The target was UPF0270 protein Pput_3967 from Pseudomonas putida.

Target sequence: MLIPYDQLQAETLTRLIEDFVTRDGTDNGDDTPLETRVLRVRQALAKGQAFILFDLESQQCQLLAKHDVPRELLE

Starting nanobody, numbered sequentially along the chain: EVQLVESGGGLVQPGGSLRLSCAASGFTISSYWMSWVRQAPGKGLEWIGRIGPDGDTNYNPSLKSLVTISRDNSKNTLYLQMNSLRAEDTATYYCARWDEYHIGGTVILRPYWGQGTTVTVSS

Modelled complex:
């Protein structure tokens, strides 16, 4: 299920964003500072361009770009 | 043991108002962020809003004009006031405490919620 980003505690949201921007090193060669990348993700969440997916079975949250979210959850 | 018991649901006419209650035991409600969620028949969970330890509230923007979350700390009870109800507000309503954990960058949510109380809006 999707969780609105503003329904998580601020510390939880920050950790989720930081994990998203730092994992896998997908931005190798990108000079953008970490703080700027975190801000861009916060803005994307506020604009509905990114989403938080909660899996009831694992109880884990995952931050996803809109195009990675199953279409039935967006309706 | 943590327990949440919702009550106050029932049949209400369109345009009506209803106040739901959530009696908490096993913990002090004012020490946690408490949420209301609902599930309409055949649909997923929809977040209504939350209230934090300092009394700060945060609402689903689509419901903000229709609902108010409050609590009575002396009764350890959470409330949801609903106004101008419509058929689309027919659902089972749950109060919840969501414990949030961080393990190695992984975020885990552990819900404690009750059995819910059913609101039916029908003429």
């Amino acid at each position: 299920m999707l969780i609105p980003y503003d329904q998580l505690q601020a510390e939880t949201l920050t950790r989720l964003i930081e994990d998203f921007v730092t994992r896998d090193g997908t931005d190798n060669g990108d000079d953008t500072p970490l703080e700027t990348r975190v801000l861009r993700v916060r803005q994307a969440l506020a604009k509905g361009q990114a989403f938080i997916l909660f899996d009831l079975e694992s109880q884990q949250c995952q931050l996803l770009a809109k195009h990675d979210v199953p279409r039935e959850l967006l309706e | 043991e943590v327990q949440l018991v919702e009550s106050g649901g029932g049949l209400v006419q369109p345009g009506g108002s209803l106040r739901l209650s959530c009696a908490a035991s096993g913990f002090t409600i004012s020490s946690y962020w408490m949420s209301w969620v609902r599930q309409a028949p055949g649909k997923g969970l929809e977040w209504i809003g939350r209230i934090g330890p300092d009394g700060d509230t945060n609402y689903n923007p689509s419901l903000k004009s229709l609902v108010t979350i409050s609590r009575d700390n002396s009764k350890n009870t959470l409330y949801l006031q609903m106004n101008s109800l419509r058929a689309e507000d027919t659902a089972t309503y749950y109060c919840a405490r969501w414990d949030e954990y961080h393990i190695g960058g992984t975020v885990i949510l552990r819900p404690y919620w009750g059995q819910g109380t059913t609101v039916t809006v029908s003429s």

Every structure and every effect on binding described here was predicted by computation, not measured.

## Design 1: L109->G

The L109->G substitution reduced predicted affinity relative to the starting nanobody, which remained the current lead. Neither sequence could be placed reliably on the target, so contacts could not explain the result. Glycine removed a hydrophobic side chain from CDR3 and may have made the loop more flexible.

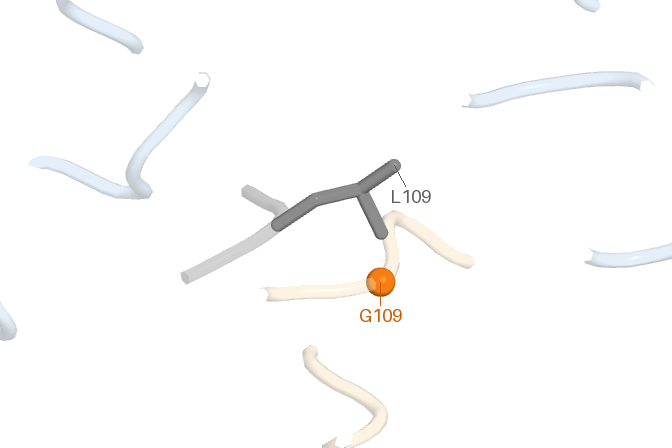
L109->G, with the old binder laid onto the new pose, the old side chain gray and the new one orange; target residues, blue in other close-ups, are too distant to appear. Throughout, dashed lines are the polar contacts of just the one model drawn; the text counts only contacts that most of the models share.

## Design 2: G105->Y + I108->L

The binder was modified through G105->Y + I108->L, and its predicted affinity rose. The complex now had a well-defined arrangement, in which CDR3 residue L108 lay against the target's strand residues Q59 and Q60, while the binder's Y105 grazed D19 on a target helix. Either edit or both could have helped seat the loop. Both were carried forward in the new lead.

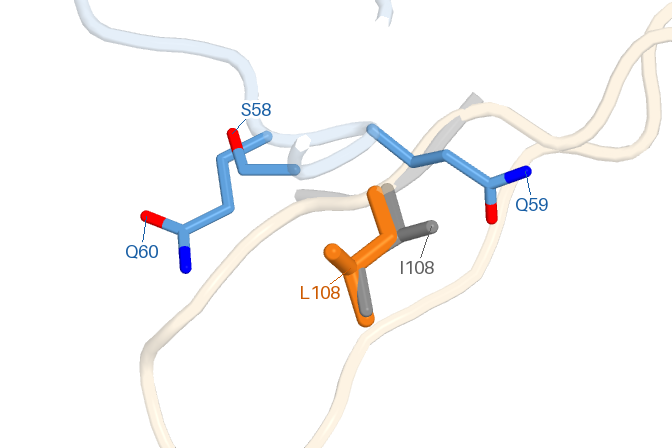
I108->L beside target residues S58, Q59 and Q60.

## Design 3: V107->L

When introduced into the current lead, V107->L impaired predicted binding. This CDR3 valine had nestled against the target's R15, L16 and C61, and its backbone had hydrogen-bonded to that of C61. With leucine, the binder's placement became uncertain. Valine is compact and favors an extended backbone, so it probably suited this spot between helix and strand better than the longer leucine. V107 was kept.

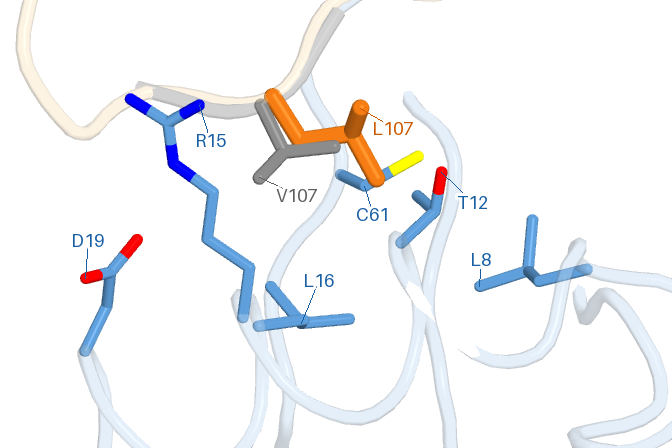
V107->L among target residues including R15, L16 and C61.

## Design 4: W33->H + H102->Q

The W33->H + H102->Q variant, built from the current lead, was predicted to bind neither more strongly nor more weakly. In CDR1, W33 had rested on the target's Q9, whereas the smaller histidine only brushed its Q7. In CDR3, glutamine preserved both the hydrogen bond and the packing that H102 had made with target R15, although the binder's V107 lost touch with that arginine. Both positions appeared to allow some variation, but the edits were not adopted.

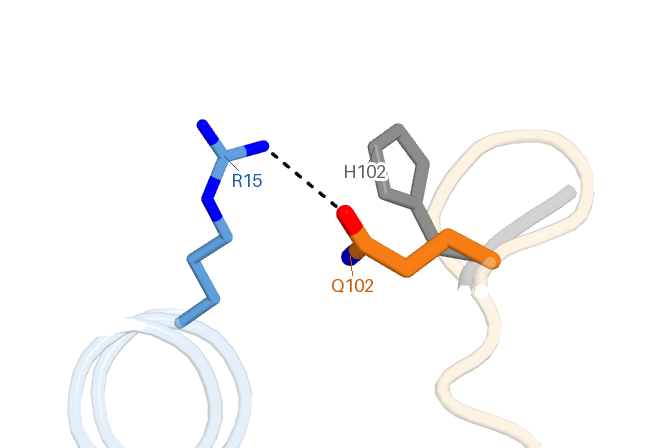
H102->Q beside target residue R15.

## Design 5: L108->T

With L108->T in place, the binder underperformed the current lead in predicted binding. Leucine had reached from CDR3 across both Q59 and Q60 of the target, while threonine met only Q59. Glutamine has a short hydrocarbon stretch that a nonpolar neighbor can cover, and the smaller, more polar threonine probably covered less of that surface. Leucine stayed.

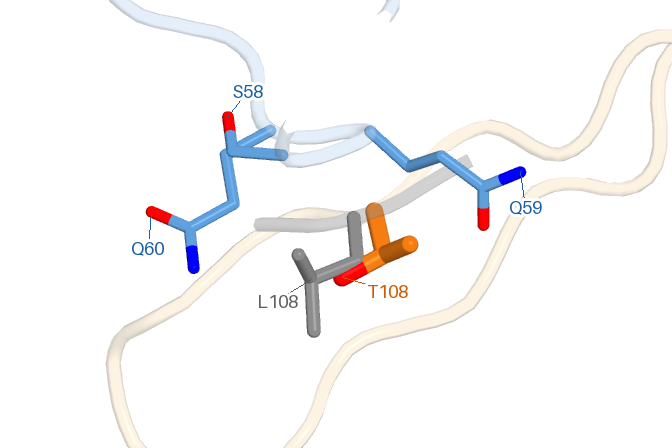
L108->T alongside target residues S58, Q59 and Q60.

## Design 6: Y59->F

The Y59->F variant's modelled grip on the target was about as tight as before. The CDR2 tyrosine had made only glancing contact with target Q7, and phenylalanine made no consistent contact. Since the edit removed just a hydroxyl group, that group seemed to contribute little. The current lead was unchanged.

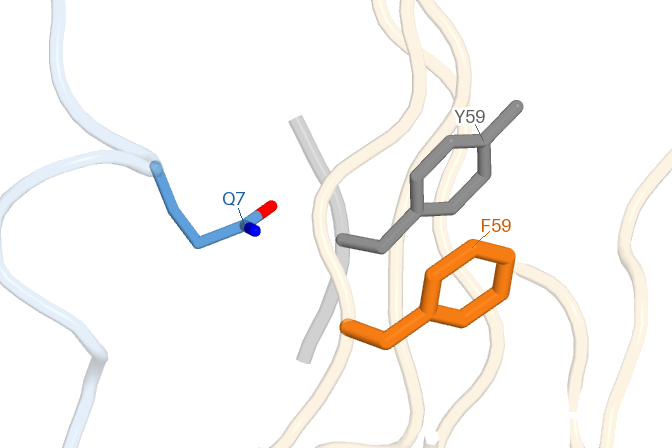
Y59->F near target residue Q7.

## Design 7: N58->T + T106->P

The N58->T + T106->P substitutions were together roughly neutral for predicted affinity. In CDR2, N58 had hydrogen-bonded to the backbone of target D6 and, through its own backbone, to target Q7. Threonine simply leaned on D6. In CDR3, proline lay against target Q60 just as T106 had.

Elsewhere, the binder's P111 gained contact with target F54, its H102 lost the hydrogen bond to target R15, and its V107 lost packing with target C61. Gains and losses may have cancelled, and neither edit was kept.

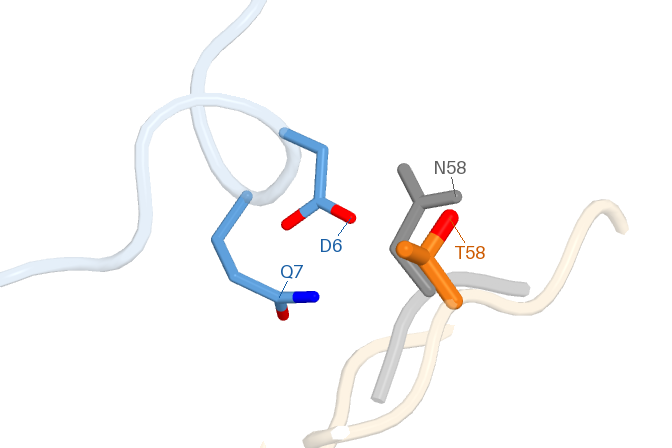
N58->T next to target residues D6 and Q7.

## Design 8: P111->M

The binder was altered by P111->M, and its computed affinity fell sharply. The CDR3 proline had only skimmed the target's L56 and Q59, yet with methionine no dependable binding mode emerged. Such light contacts hardly explained so large a loss. Proline may have held the loop in shape, or methionine may have been too long for the space. The edit was dropped.

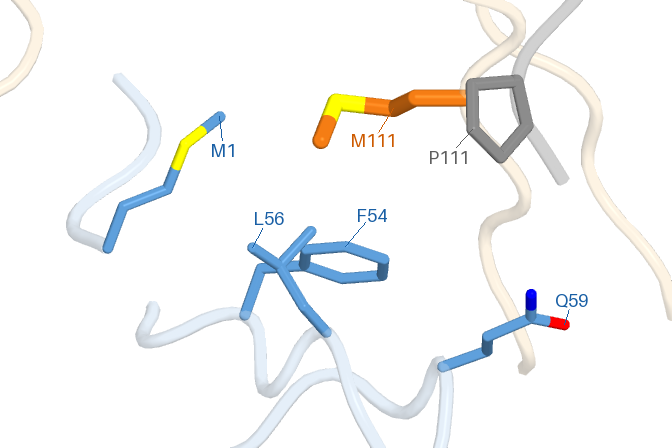
P111->M with target residues M1, F54, L56 and Q59.

## Design 9: P111->G

Introduced at the same position, P111->G severely impaired predicted binding. The current lead's light touch on target L56 and Q59 again gave way to an uncertain placement. Glycine could not have been too bulky, so the simplest reading of both variants was that proline's ring restrained CDR3 in a useful conformation. P111 was retained.

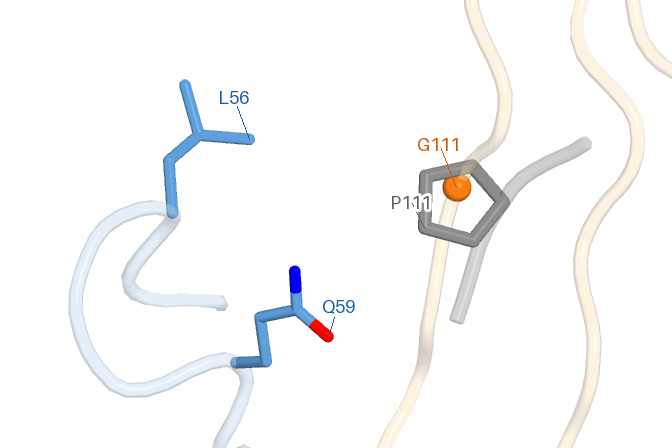
P111->G near target residues L56 and Q59.

## Design 10: E100->R

The E100->R variant was built from the current lead and was predicted to be much the weaker binder. In CDR3, E100 had fitted against the target's L8, Q9 and T12, with hydrogen bonds to T12 and the backbone of Q9. The arginine variant found no reliable position. Glutamate accepts hydrogen bonds, which suits a site near the start of a helix, and a longer, positively charged donor was probably a poor substitute. It was not carried forward.

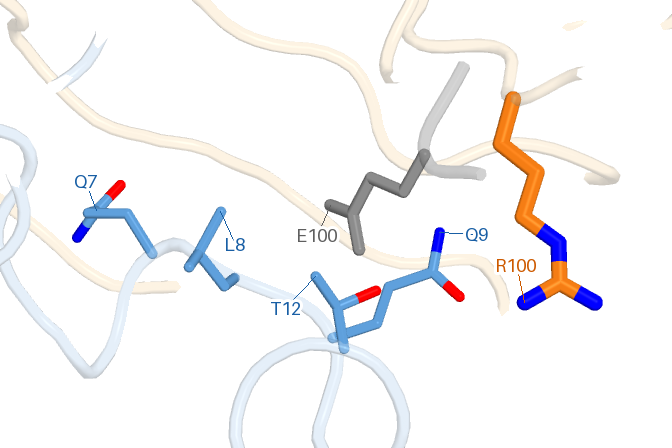
E100->R laid onto the earlier design's pose, with target residues Q7, L8, Q9 and T12.

## Design 11: E100->T

With E100->T in place, the binder fell far short of the current lead in predicted affinity. Once more the complex was poorly defined, so arginine's size and positive charge could not account for both losses. Threonine may have been too short to reproduce glutamate's hydrogen bonds to target Q9 and T12, on which this lead seemed to rely. E100 stayed.

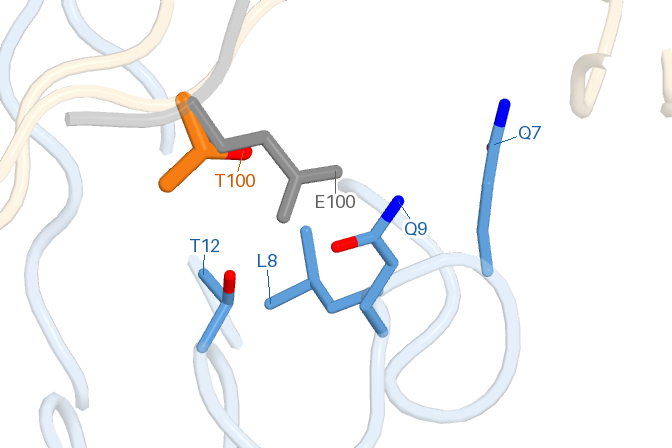
E100->T beside target residues Q7, L8, Q9 and T12.

## Design 12: Y105->D

The Y105->D variant's predicted grip was far looser than before. The CDR3 tyrosine had only just reached target D19, and with aspartate the binder could no longer be positioned with confidence. Repulsion between two nearby negative charges was a plausible cause, since even a marginal contact can become costly when like charges meet. The current lead kept Y105.

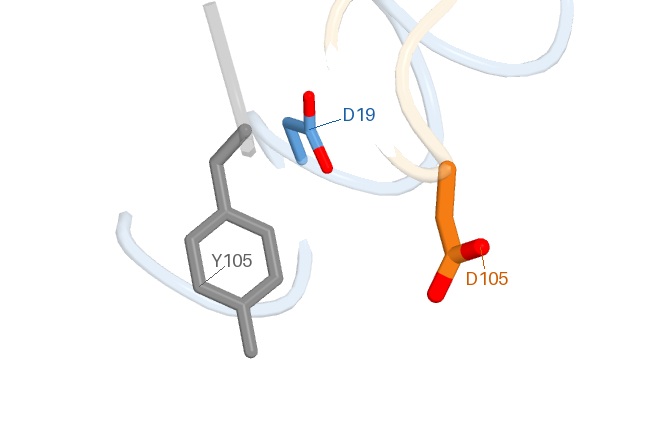
Y105->D laid onto the earlier design's pose, near target residue D19.

## Design 13: G52->F

The G52->F substitution greatly enhanced predicted affinity. Glycine at this CDR2 position had made no lasting contact, whereas the phenylalanine ring settled against the target's loop residues L8 and Q9. The binder's W33 moved from target Q9 to L8, and its P111 gained packing with target F54. Meanwhile, its E100 gave up both packing and a hydrogen bond with Q9.

Burying nonpolar surface around target L8 probably outweighed those losses. This design became the current lead.

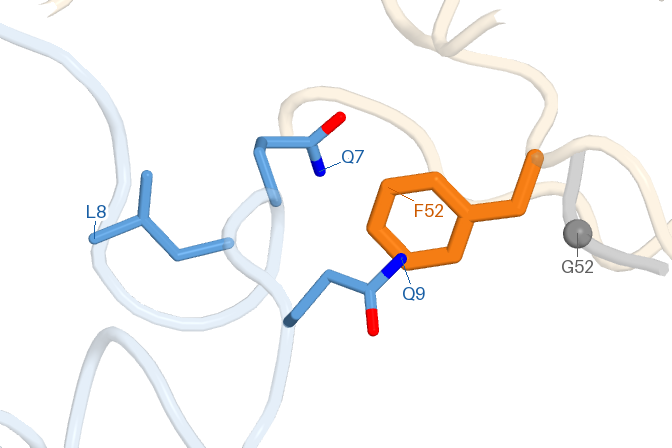
G52->F with target residues Q7, L8 and Q9.

## Design 14: N58->G

The binder was next modified through N58->G, and its predicted affinity rose. Asparagine's hydrogen bond to the backbone of target D6 disappeared, and glycine scarcely met target Q7. However, the binder's framework residues N60 and P61 now rested on target P4, and W98 in CDR3 reached target M1.

Removing the side chain may have let the target's N-terminal segment sit closer, a gain apparently worth more than the hydrogen bond. G58 joined F52 in the current lead.

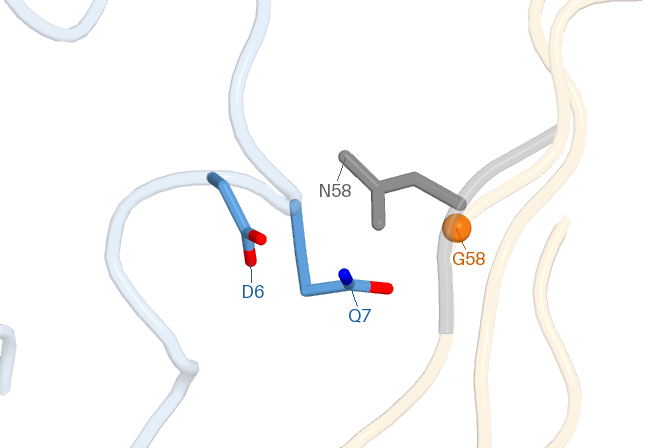
N58->G beside target residues D6 and Q7.

## Design 15: R50->Y + R110->Q

When introduced together, R50->Y + R110->Q strongly impaired predicted binding. In CDR2, R50 had hydrogen-bonded to the backbone of target D6 and engaged target Q7 through packing and a bond from its own backbone. Tyrosine instead met target M1 as the binder shifted. In CDR3, position 110 grazed target Q59 with either side chain.

The shift brought the binder's W33, F52 and W98 against target I3, Q7 and L56, respectively, but separated framework residues V37 and L45 from target M1, and W47 from target I3. The contacts made R50->Y the likelier cause, though neither edit was tested alone. Both were discarded.

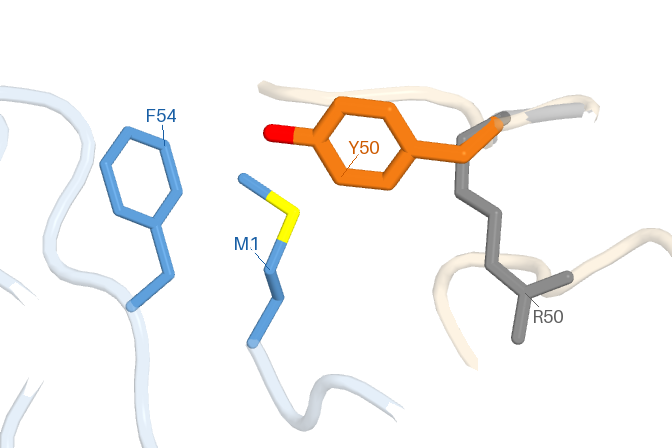
R50->Y with target residues M1 and F54, the old binder laid onto the new pose.

## Design 16: E100->P + H102->F

Built from the current lead, the E100->P + H102->F variant was predicted to be about equally strong. Proline lost glutamate's hydrogen bond to target T12 and only brushed the target's Q9 and T12. Phenylalanine lay against target R15 as histidine had, and the binder's F52 gained contact with target Q7.

Glutamate was therefore replaceable here, despite designs 10 and 11. With F52 present it may have mattered less, or proline's rigidity or the new phenylalanine may have compensated. The current lead stayed as it was.

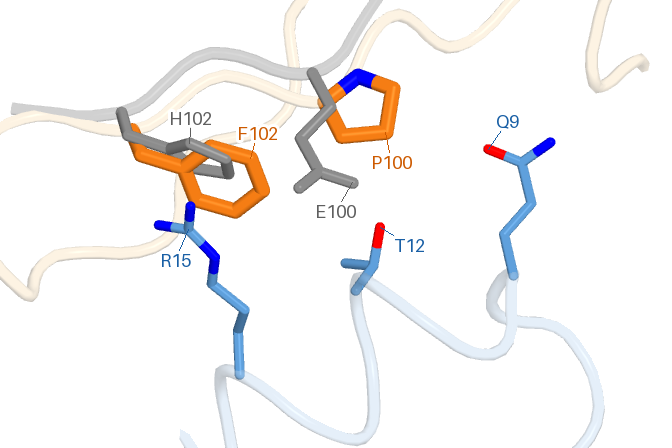
E100->P + H102->F with target residues Q9, T12 and R15.

## Design 17: G58->Q

With G58->Q in place, the binder was predicted to underperform the current lead by a wide margin. Glycine had sat lightly by target Q7, while the glutamine variant had no trustworthy placement. A long side chain probably crowded the target's N-terminal loop, consistent with the earlier benefit of removing asparagine. Glycine was kept.

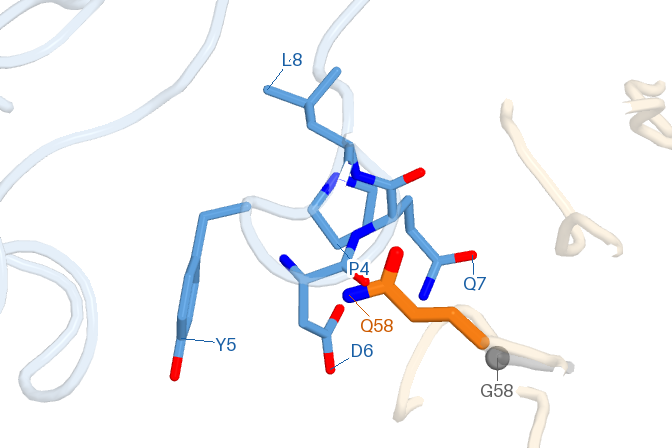
G58->Q laid onto the earlier design's pose, with target residues P4 through L8.

## Design 18: G58->Y

The G58->Y variant's computed grip was much looser than the current lead's. Where glycine had grazed target Q7, tyrosine touched the target's D6 and Q7 only faintly. The binder's R110 gained packing with target Q59, but its V37 parted from target M1, its L45 parted from target L56, and its Y59 lost a backbone hydrogen bond to target Q7. Bulk at position 58 again seemed to disturb the wider fit, and the edit was set aside.

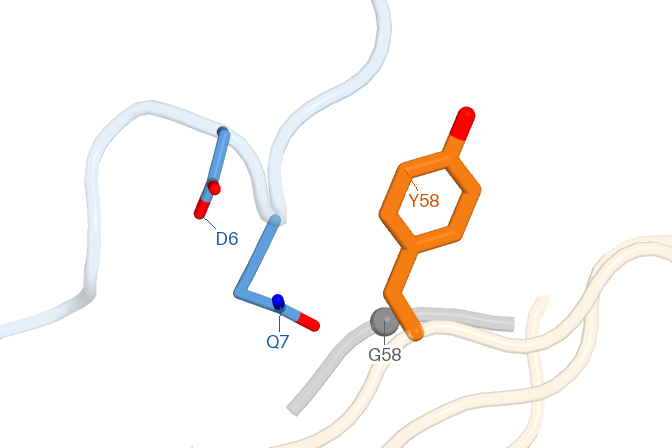
G58->Y next to target residues D6 and Q7.

## The final design and what the predictions favored

The best design of the series was design 14, which carried G52->F + N58->G + G105->Y + I108->L. It had a confidently modelled interface and was predicted to bind far better than the start.

Final sequence: EVQLVESGGGLVQPGGSLRLSCAASGFTISSYWMSWVRQAPGKGLEWIGRIFPDGDTGYNPSLKSLVTISRDNSKNTLYLQMNSLRAEDTATYYCARWDEYHIGYTVLLRPYWGQGTTVTVSS

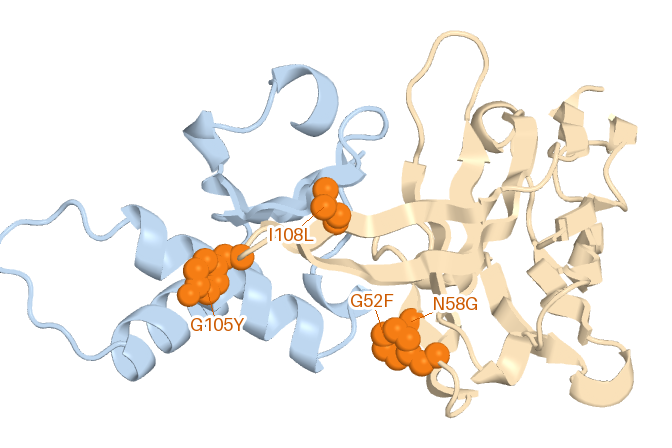
The final complex, with the target pale blue, the binder pale orange and the side chains that differ from the start shown as orange spheres.

The predictions favored a CDR3 that paired with the target's strand, with backbone hydrogen bonds from V107 to target C61 and from L109 to target Q59. The preferred side chains along this stretch of the binder were nonpolar: valine at 107, leucines at 108 and 109, and a rigid proline at 111 against target F54.

They also favored a close fit around the target's N-terminal segment. The binder's aromatic F52 and W33 covered target L8, its R50 hydrogen-bonded to target D6 and Q7, and glycine did best at 58. Framework residues V37, L45, W47 and W113, never varied here, met the hydrophobic surface formed by the target's M1, I3, P4 and L56.

Binder positions 33, 59, 102 and 106 tolerated the replacements tried, mostly in paired edits. Position 100 favored glutamate over arginine or threonine, though proline was tolerated alongside F102 in a later lead. The predictions argued against long or bulky residues at 58, aspartate at 105 near target D19, leucine at 107, threonine at 108, glycine at 109, replacing P111, and the R50->Y + R110->Q pair.